Mutating a helical minibinder against a BLUF domain

A lone phenylalanine in a run of serine and threonines marks the site examined here, on a BLUF domain-containing protein from Alphaproteobacteria. It sits on a strand, with helices and loops completing the surface. The binder was a 65-residue miniprotein with two helices.

Target sequence: MRTKRTSLVNLIYFSRLSLAADAPTRARQVSEIAKHAQKKNEFAVITSFLILEGNFAVQIIEGERLSVNETFQRIAADARHRDVKIVEWREIIKRAFVTSFTTGIRGGTTEAHFSKAGLLPMLQRGTPKASTIHNLATTLQHDTMSKQGIDHLFG

Starting binder sequence: SREELREAFDEYNEVFDEYIDALERYVAGLDTPDREEAFEEYLEAFADHVNAFQNLVAARRRARQ

Structure prediction before any mutation:
């Protein structure tokens, strides 16, 4: 019975997006990526967090091994994601993220978090560190949850 | 129950669509004077999304019994 818990995995990948410079078009591209990545499945639970910085997408995906594999295959096949590279694949005991899809975007109130993390130079070199990605994503999620007074949902 | 799961699933899909709409407006407004207002609307939609997702997960757990 305990072996079912060992099927919970964490996948981190990054890719290049071809986002338009025009803000309305760029916003629709982001929303379409979110809708496509979120194929609803009431019996399979995927949790994730997407970081958008420059034209890079960095995503952490958590769930049962088969579900995560299927989700990643859709991403790798999606023409909007170029140069997809896996940063980390590992078994986990507990999820870090609280929704099926949330995004953190650099700018405004998040600027200090992104600047401190220093992720963009790593992405440009093609060697982002899993710990940097995870720390930034969890910081962004916590900051957003704290602003809404829902920190307790971390459990 | 199956009924509880179906209701939670329907609510989740509605809230998810609202979350994506708020996300789109926030991204579109990032370089505009409306950025702070769009972000506040996004935060509210995010909180609703978290709650609806947690309700769906709980309903799914109960239906598996």
């Amino acid at each position: 019975m305990r072996t079912k818990r060992t099927s919970l995995v964490n996948l981190i990948y990054f890719s290049r997006l071809s986002l338009a410079a025009d803000a309305p078009t760029r916003a629709r591209q982001v929303s379409e990526i979110a809708k496509h990545a979120q194929k609803k499945n009431e019996f399979a639970v995927i949790t994730s967090f997407l970081i958008l910085e420059g034209n890079f997408a960095v995503q952490i995906i958590e769930g049962e091994r088969l579900s995560v594999n299927e989700t990643f295959q859709r991403i790798a096949a999606d023409a909007r994601h170029r140069d997809v590279k896996i940063v980390e694949w590992r078994e986990i005991i507990k999820r870090a993220f609280v929704t099926s899809f949330t995004t953190g975007i650099r700018g405004g109130t998040t600027e200090a978090h992104f600047s401190k993390a220093g992720l963009l130079p790593m992405l440009q070199r093609g060697t982002p560190k899993a710990s940097t990605i995870h720390n930034l994503a969890t910081t962004l999620q916590h900051d957003t949850m704290s602003k809404q007074g829902i920190d307790h949902l971390f459990g | 129950s199956r009924e509880e799961l179906r209701e939670a699933f329907d609510e989740y899909n509605e809230v998810f669509d609202e979350y994506i709409d708020a996300l789109e407006r926030y991204v579109a407004g990032l370089d505009t004077p409306d950025r702070e207002e769009a972000f506040e609307e996004y935060l509210e939609a995010f909180a609703d999304h978290v709650n609806a997702f947690q309700n769906l997960v709980a309903a799914r757990r109960r239906a598996r019994q």

All structures and effects described here came from computer predictions, and none was measured.

In the starting model, the binder's first helix lay against the target's F101 and the target helix bearing A27, S31 and K35. Its second helix ran across the target's T144 to I150, V98 to S100, and F43. Each step mutated the parent sequence, meaning the best design up to that point, and was compared with it.

The first step combined Y19H and L43H, and predicted binding was weaker. On the first helix, the binder's Y19 had hydrogen bonded to the backbone of target T103, whereas histidine only rested against target T102. On the second, L43 had packed against the target's T144, K147 and Q148; histidine added a hydrogen bond to T144 but let go of K147. Either mutation could have been responsible, and neither was kept.

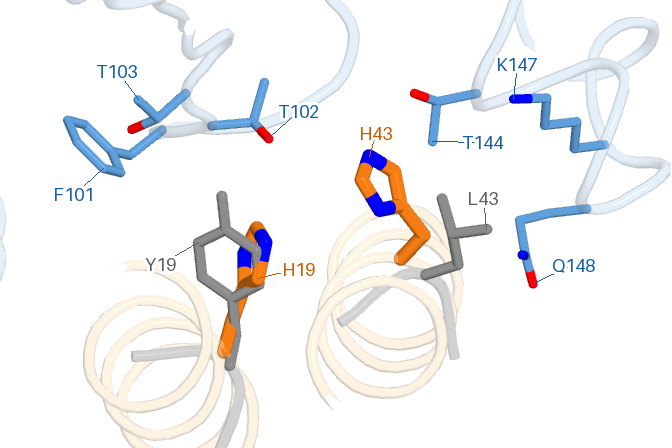
L43H and Y19H near target T102, T103, T144, K147 and Q148, with old side chains in gray, new ones in orange and target residues in blue. Only one of the repeated predictions is pictured each time, with dashes for its possible hydrogen bonds; the text goes by what most predictions agree on, which may be fewer bonds.

With A28S and F53L together, predicted affinity decreased sharply. The mutant could not be placed on the target with confidence, so there were no new contacts to read. The binder's A28 had only grazed target A23 and A27, but F53, on the second helix, had been nestled among target V45, T47, V98, T99 and S100. That made the lost ring the likelier cause, though the pair did not prove it.

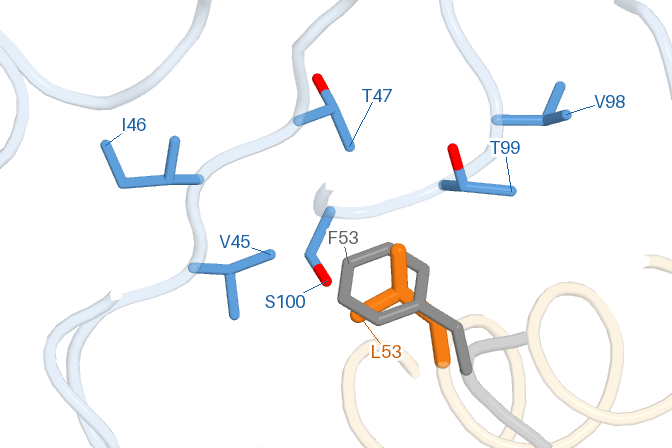
F53L beside target V45, T47 and V98 to S100.

The double mutant Y19Q and Y26M was predicted to bind worse. Glutamine hydrogen bonded to the backbone of target F101 instead of T103, while methionine exchanged a faint contact with target G107 for packing against I105. Both replacements of the binder's Y19 so far had lost the T103 bond, suggesting that tyrosine's reach mattered, although each came with a second mutation. The parent sequence stayed.

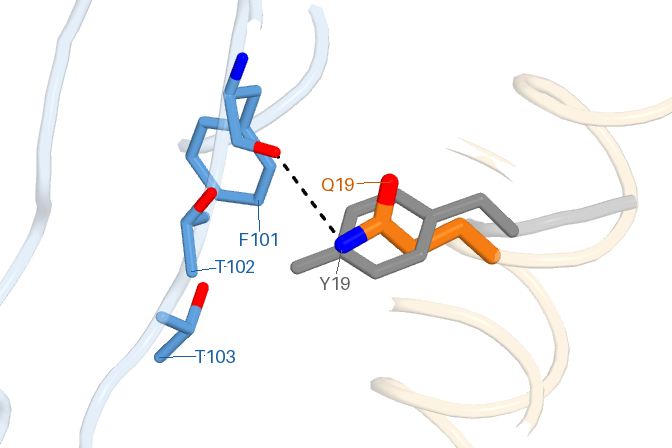
Y19Q next to target F101, T102 and T103.

E24V alone lowered predicted affinity. This first-helix glutamate had lain along the target's A27, R28 and S31 and hydrogen bonded to S31. Valine still touched A27 and S31, but it was too short to reach R28 and could make no side-chain hydrogen bond. This patch appeared to prefer a long polar residue, so the glutamate remained.

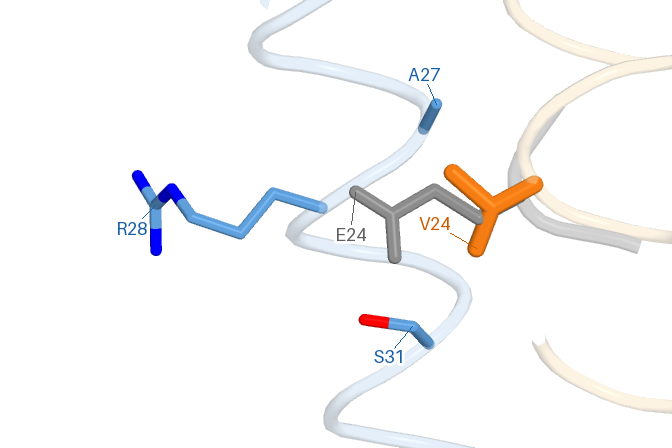
E24V facing target A27, R28 and S31.

L23F, one position earlier on that helix, was predicted to be deleterious. Leucine had packed against target T103, and phenylalanine extended the contact to target V30, L52 and I105. The added packing did not explain the result. Far away, the binder's Q54 lost its hydrogen bond to the backbone of target V98, but that bond also vanished in steps with no predicted penalty.

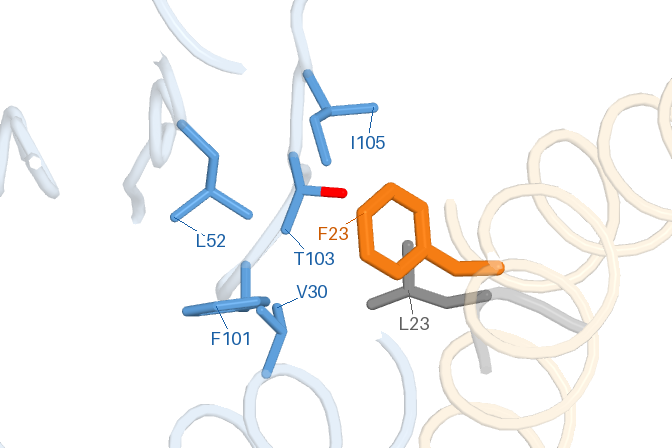
L23F among target V30, L52, T103 and I105.

R64N left predicted affinity essentially unchanged. Near the end of the second helix, arginine had only brushed the target's F43, and asparagine made no lasting contact with the target. The arginine apparently had little to lose, and the parent sequence was retained.

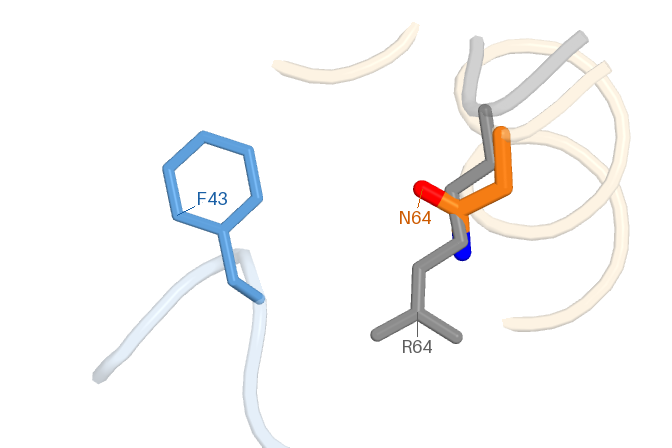
R64N near target F43.

Pairing V27I with E44K was predicted to be neutral. Isoleucine preserved the first-helix valine's packing against target A27 and V30 and also reached target I105. Binder position 44 just skimmed target Q148 as either glutamate or lysine, which may be why a full charge reversal there was tolerated. Neither mutation was carried forward.

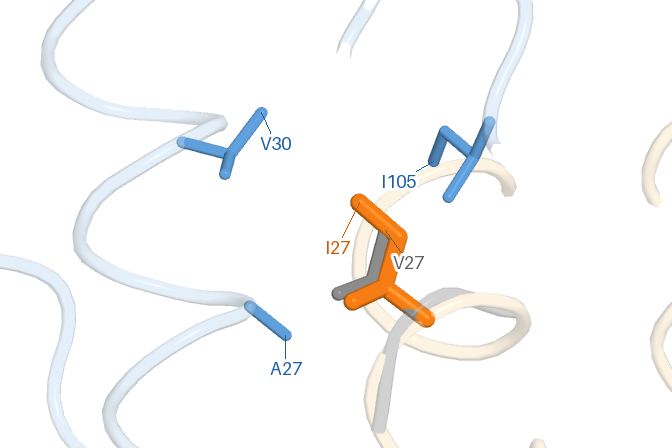
V27I with target A27, V30 and I105.

After Y42W, predicted binding was about the same. This second-helix tyrosine had hydrogen bonded to the backbone of target T103, and tryptophan packed against that residue instead. Meanwhile the binder's Y19 gained a hydrogen bond to target T102, and its D17 formed a salt bridge with target K40. These gains may have offset the lost bond, and the tyrosine stayed.

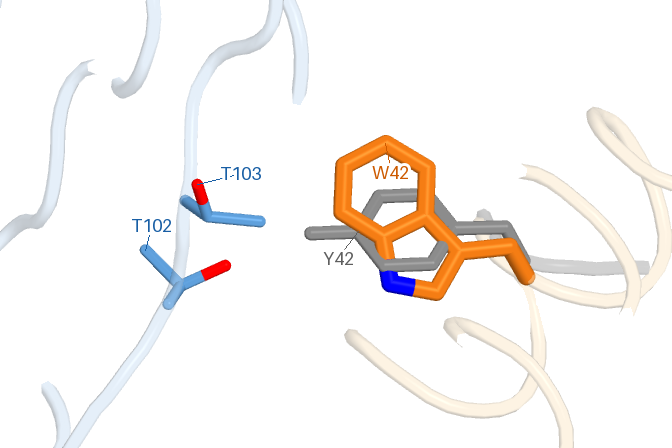
Y42W beside target T102 and T103.

The combination of F16L and F53L was predicted to bind far worse, and it yielded no reliable model of the complex. In the parent sequence, the binder's F16 had packed against target Q38 and F101, while F53 lay against the target's V45, T47 and V98 to S100. Leucine is hydrophobic but lacks a broad, flat ring, so both contacts may have suffered. The share due to F16L could not be separated.

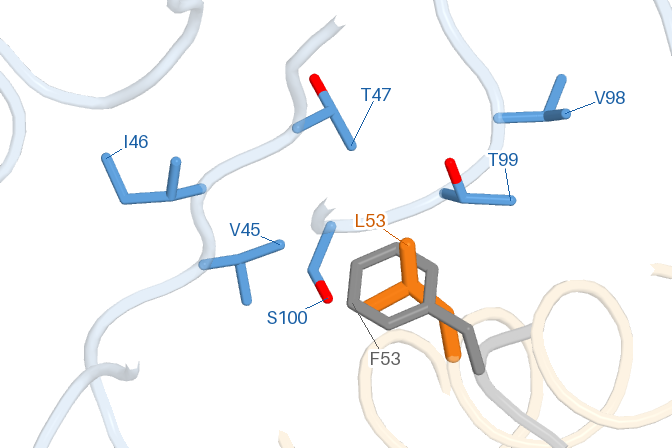
F53L and the surrounding target residues V45, I46, T47 and V98 to S100.

Predicted affinity was lower with L23N. Asparagine replaced the binder leucine's packing against target T103 with a hydrogen bond to it. An amide tucked into an interface gives up its bonds to water, and the new bond may not have repaid that cost. Since the larger phenylalanine had also done worse, the position seemed to suit a medium-sized aliphatic side chain.

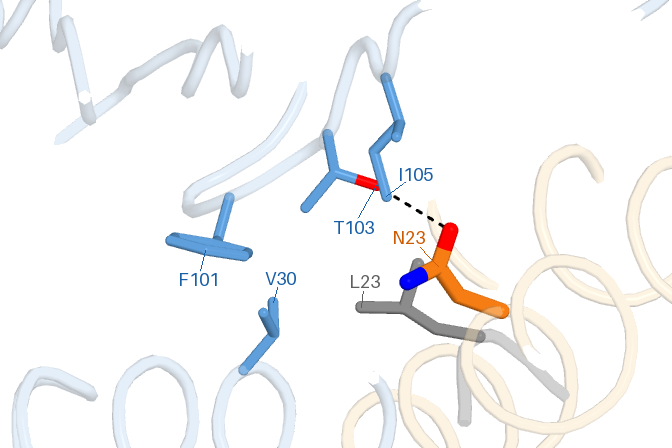
L23N near target V30, F101, T103 and I105.

Tested alone, V27I made no real difference to predicted binding. Isoleucine again added target I105 to the valine's contacts with target A27 and V30, while the binder's L43 slipped away from target T144. There appeared to be room for an extra methyl group but no net reward for it, so valine was retained.

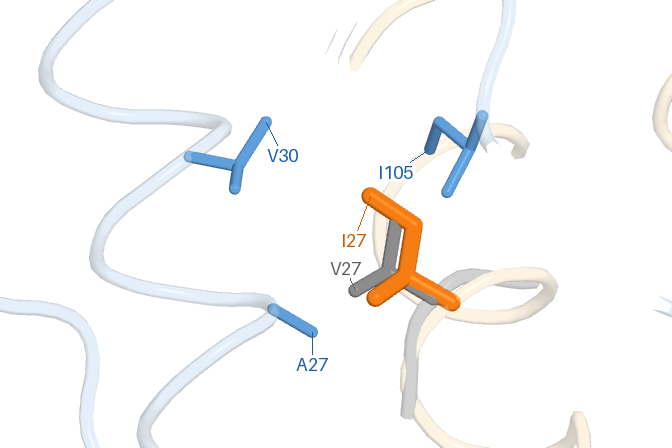
V27I against target A27, V30 and I105.

Predicted affinity decreased when I20D was combined with L43H. The first-helix isoleucine had packed against target S31 and K35, and aspartate kept both contacts while adding a hydrogen bond to S31 and a salt bridge with K35. Histidine once more bonded to target T144, but lost K147 and Q148. The binder's E24 also lost its bond to target S31, so the new polar contacts may have been a poor trade. Neither mutation was isolated or kept.

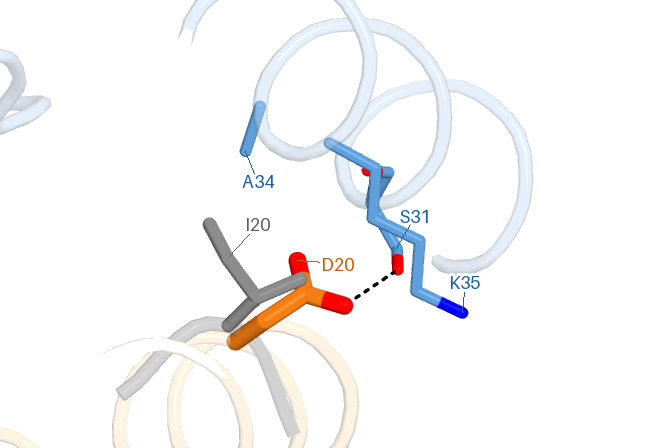
I20D beside target S31, A34 and K35.

R64K was predicted to be neutral. Lysine preserved the binder's positive charge but made no persistent target contact, where arginine had lightly touched target F43. Together with the asparagine result, this suggested that the charge contributed little.

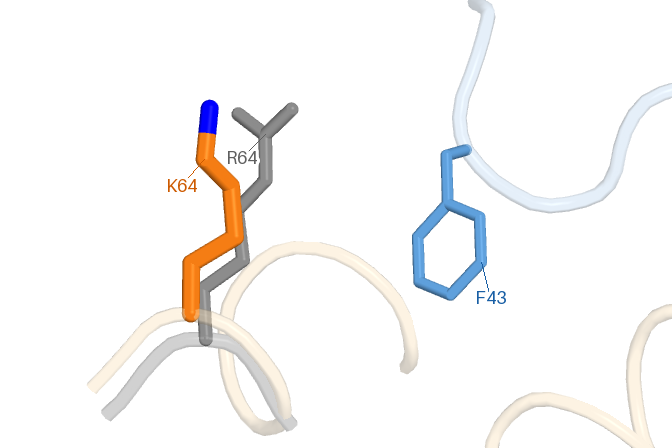
R64K near target F43.

With N51Q, predicted affinity hardly moved. Asparagine and glutamine both made only glancing contact with target L153 from the second helix. Lengthening an amide at the rim of the interface apparently offered nothing, and the starting design remained the parent sequence.

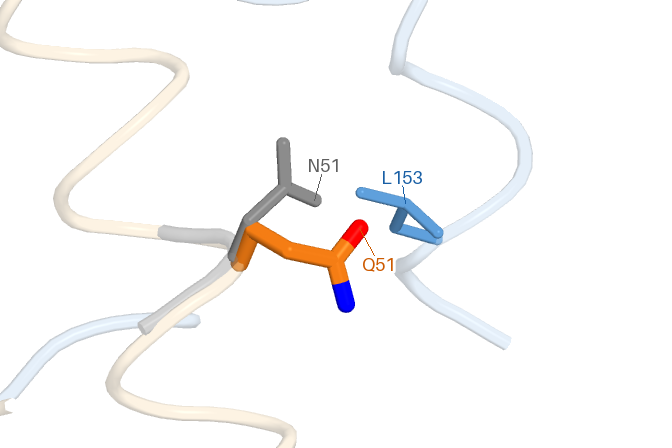
N51Q near target L153.

Y42R together with F53L made predicted binding much weaker, with no trustworthy bound arrangement to inspect. The mutations removed the tyrosine that had bonded to the backbone of target T103 and the ring that had rested on target V98 to S100. F53L had now accompanied three different mutations with the same result. This pointed strongly to the binder's F53 as an anchor, although it was never mutated alone.

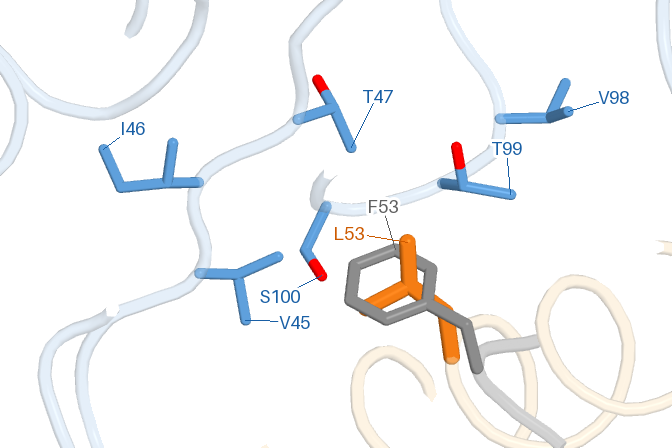
F53L facing target V45, T47, V98, T99 and S100.

With R64L, predicted affinity increased greatly. Where arginine had scarcely met the target's F43, leucine packed against the ring. On the first helix, the binder's F9 and Y12 gained contact with target K39, and F16 with target A34, although Q54 and R60 lost hydrogen bonds to the target backbone. Asparagine and lysine had changed little here, so the gain probably came from covering an aromatic loop residue with a nonpolar side chain. This mutant became the parent sequence.

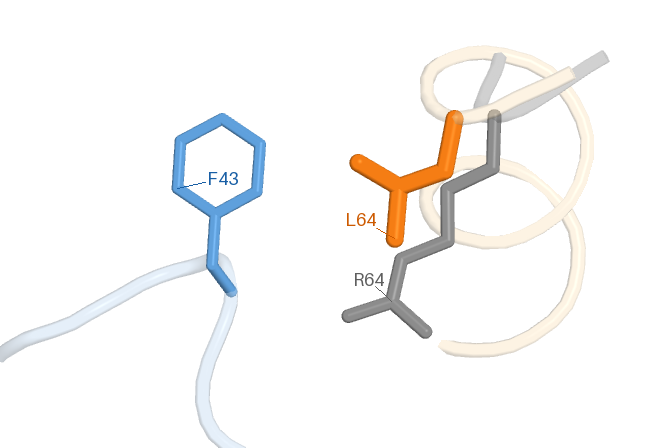
R64L beside target F43.

Adding L23N and Y26F to that parent was predicted to be strongly deleterious. The binder's L23, which now packed against target V30 as well as T103, again gave way to a hydrogen bond with T103. Y26 had grazed target G107 and T109, and phenylalanine held no stable contact. The first helix also lost its recent contacts with target K39 and A34. L23N had done worse before, but the larger drop could have reflected Y26F or the different parent. Both were discarded.

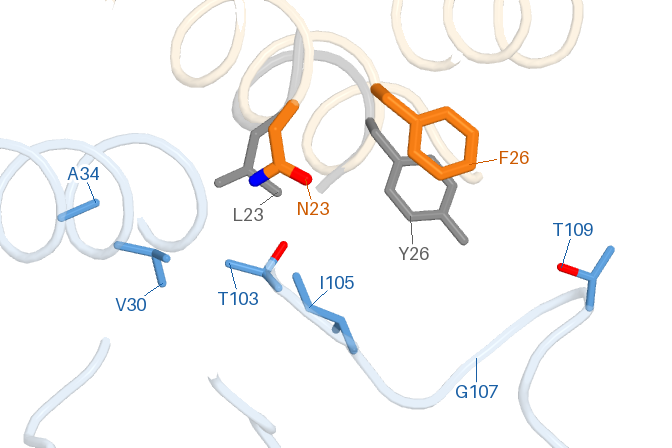
L23N and Y26F near target V30, T103, I105, G107 and T109.

The F46W mutant was predicted to bind better. In the middle of the second helix, phenylalanine had packed against target T102, T144, M145 and I150. Tryptophan kept these, reached target V98 and Q141, and hydrogen bonded to T102. Its larger ring and indole NH seemed well matched to a pocket lined with both nonpolar and polar groups. The binder's H49 also gained a hydrogen bond to target T99, and F46W joined R64L in the parent sequence.

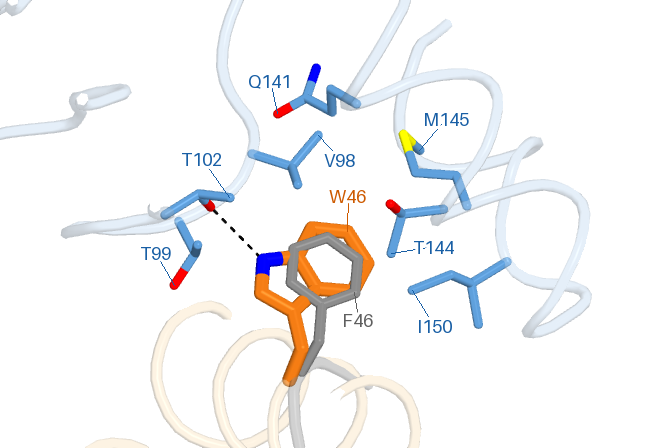
F46W among target V98, T102, Q141, T144, M145 and I150.

R35E with L43Q gave stronger predicted binding. Near the start of the second helix, arginine had made only slight contact with target G108. Glutamate, a good partner for backbone NH groups, hydrogen bonded to the backbone of target G108 and T109, and the binder's Y26 gained a bond to T109. Glutamine kept the leucine's packing against target T144 and Q148, lost K147, and hydrogen bonded to T144. Histidine had made that bond in two designs that did worse, so the bond alone was no sure explanation. Both mutations were kept, with the credit undivided.

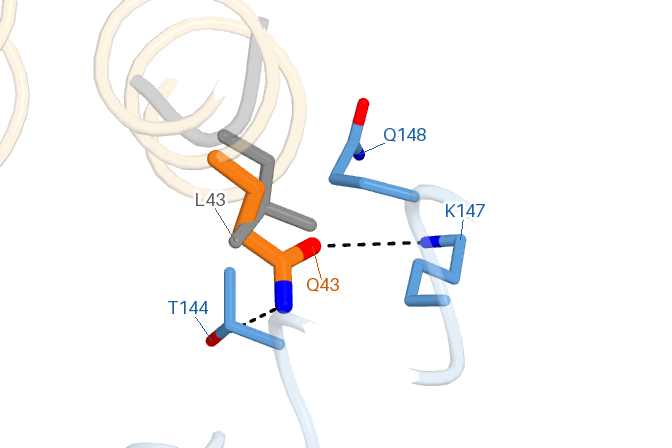
L43Q next to target T144, K147 and Q148.

The best design overall carried R35E, L43Q, F46W and R64L. It was predicted to bind far better than the starting design, and its interface was modelled with confidence.

Final binder sequence: SREELREAFDEYNEVFDEYIDALERYVAGLDTPDEEEAFEEYQEAWADHVNAFQNLVAARRRALQ

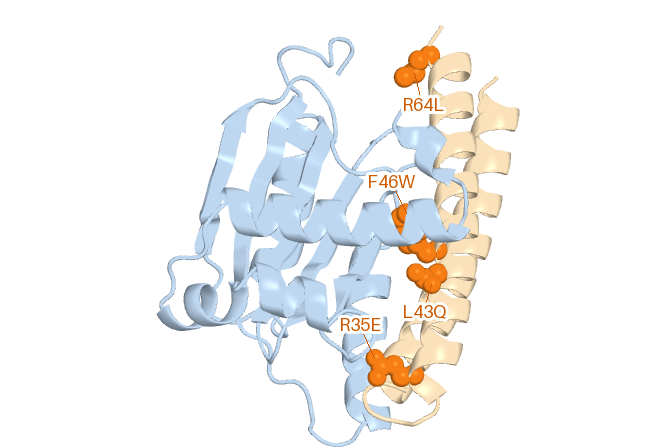
The whole final complex, with the target in pale blue, the binder in pale orange and the side chains that differ from the start as orange spheres.

For this target, the predictions favored large aromatic side chains at the center of the second helix: phenylalanine at binder position 53 against target T47 and V98 to S100, and tryptophan at 46 between target T102 and M145. They also favored leucine at binder position 64 to cover target F43, where the polar side chains tried had found little purchase. Glutamate at 35, facing the target's G108 and T109 backbone, and glutamine at 43, facing target T144, were favored as a pair.

On the first helix, the predictions favored leucine at 23 against target V30 and T103, and glutamate at 24 reaching target R28 and S31. With less certainty, since these were only mutated in pairs, they supported keeping the binder's F16 against target F101, I20 against target S31, and Y19 and Y26 bonded to target T103 and T109. Binder positions 27, 42, 44 and 51 tolerated the neutral substitutions described above without gaining from them.

The predictions argued against shrinking the binder's F53 to leucine, making L23 bulkier or polar, and replacing E24 with a short hydrophobic residue. Extra contacts or hydrogen bonds were not enough in themselves, and the clearest predicted gains came from side chains whose size and chemistry matched the patch of target in front of them.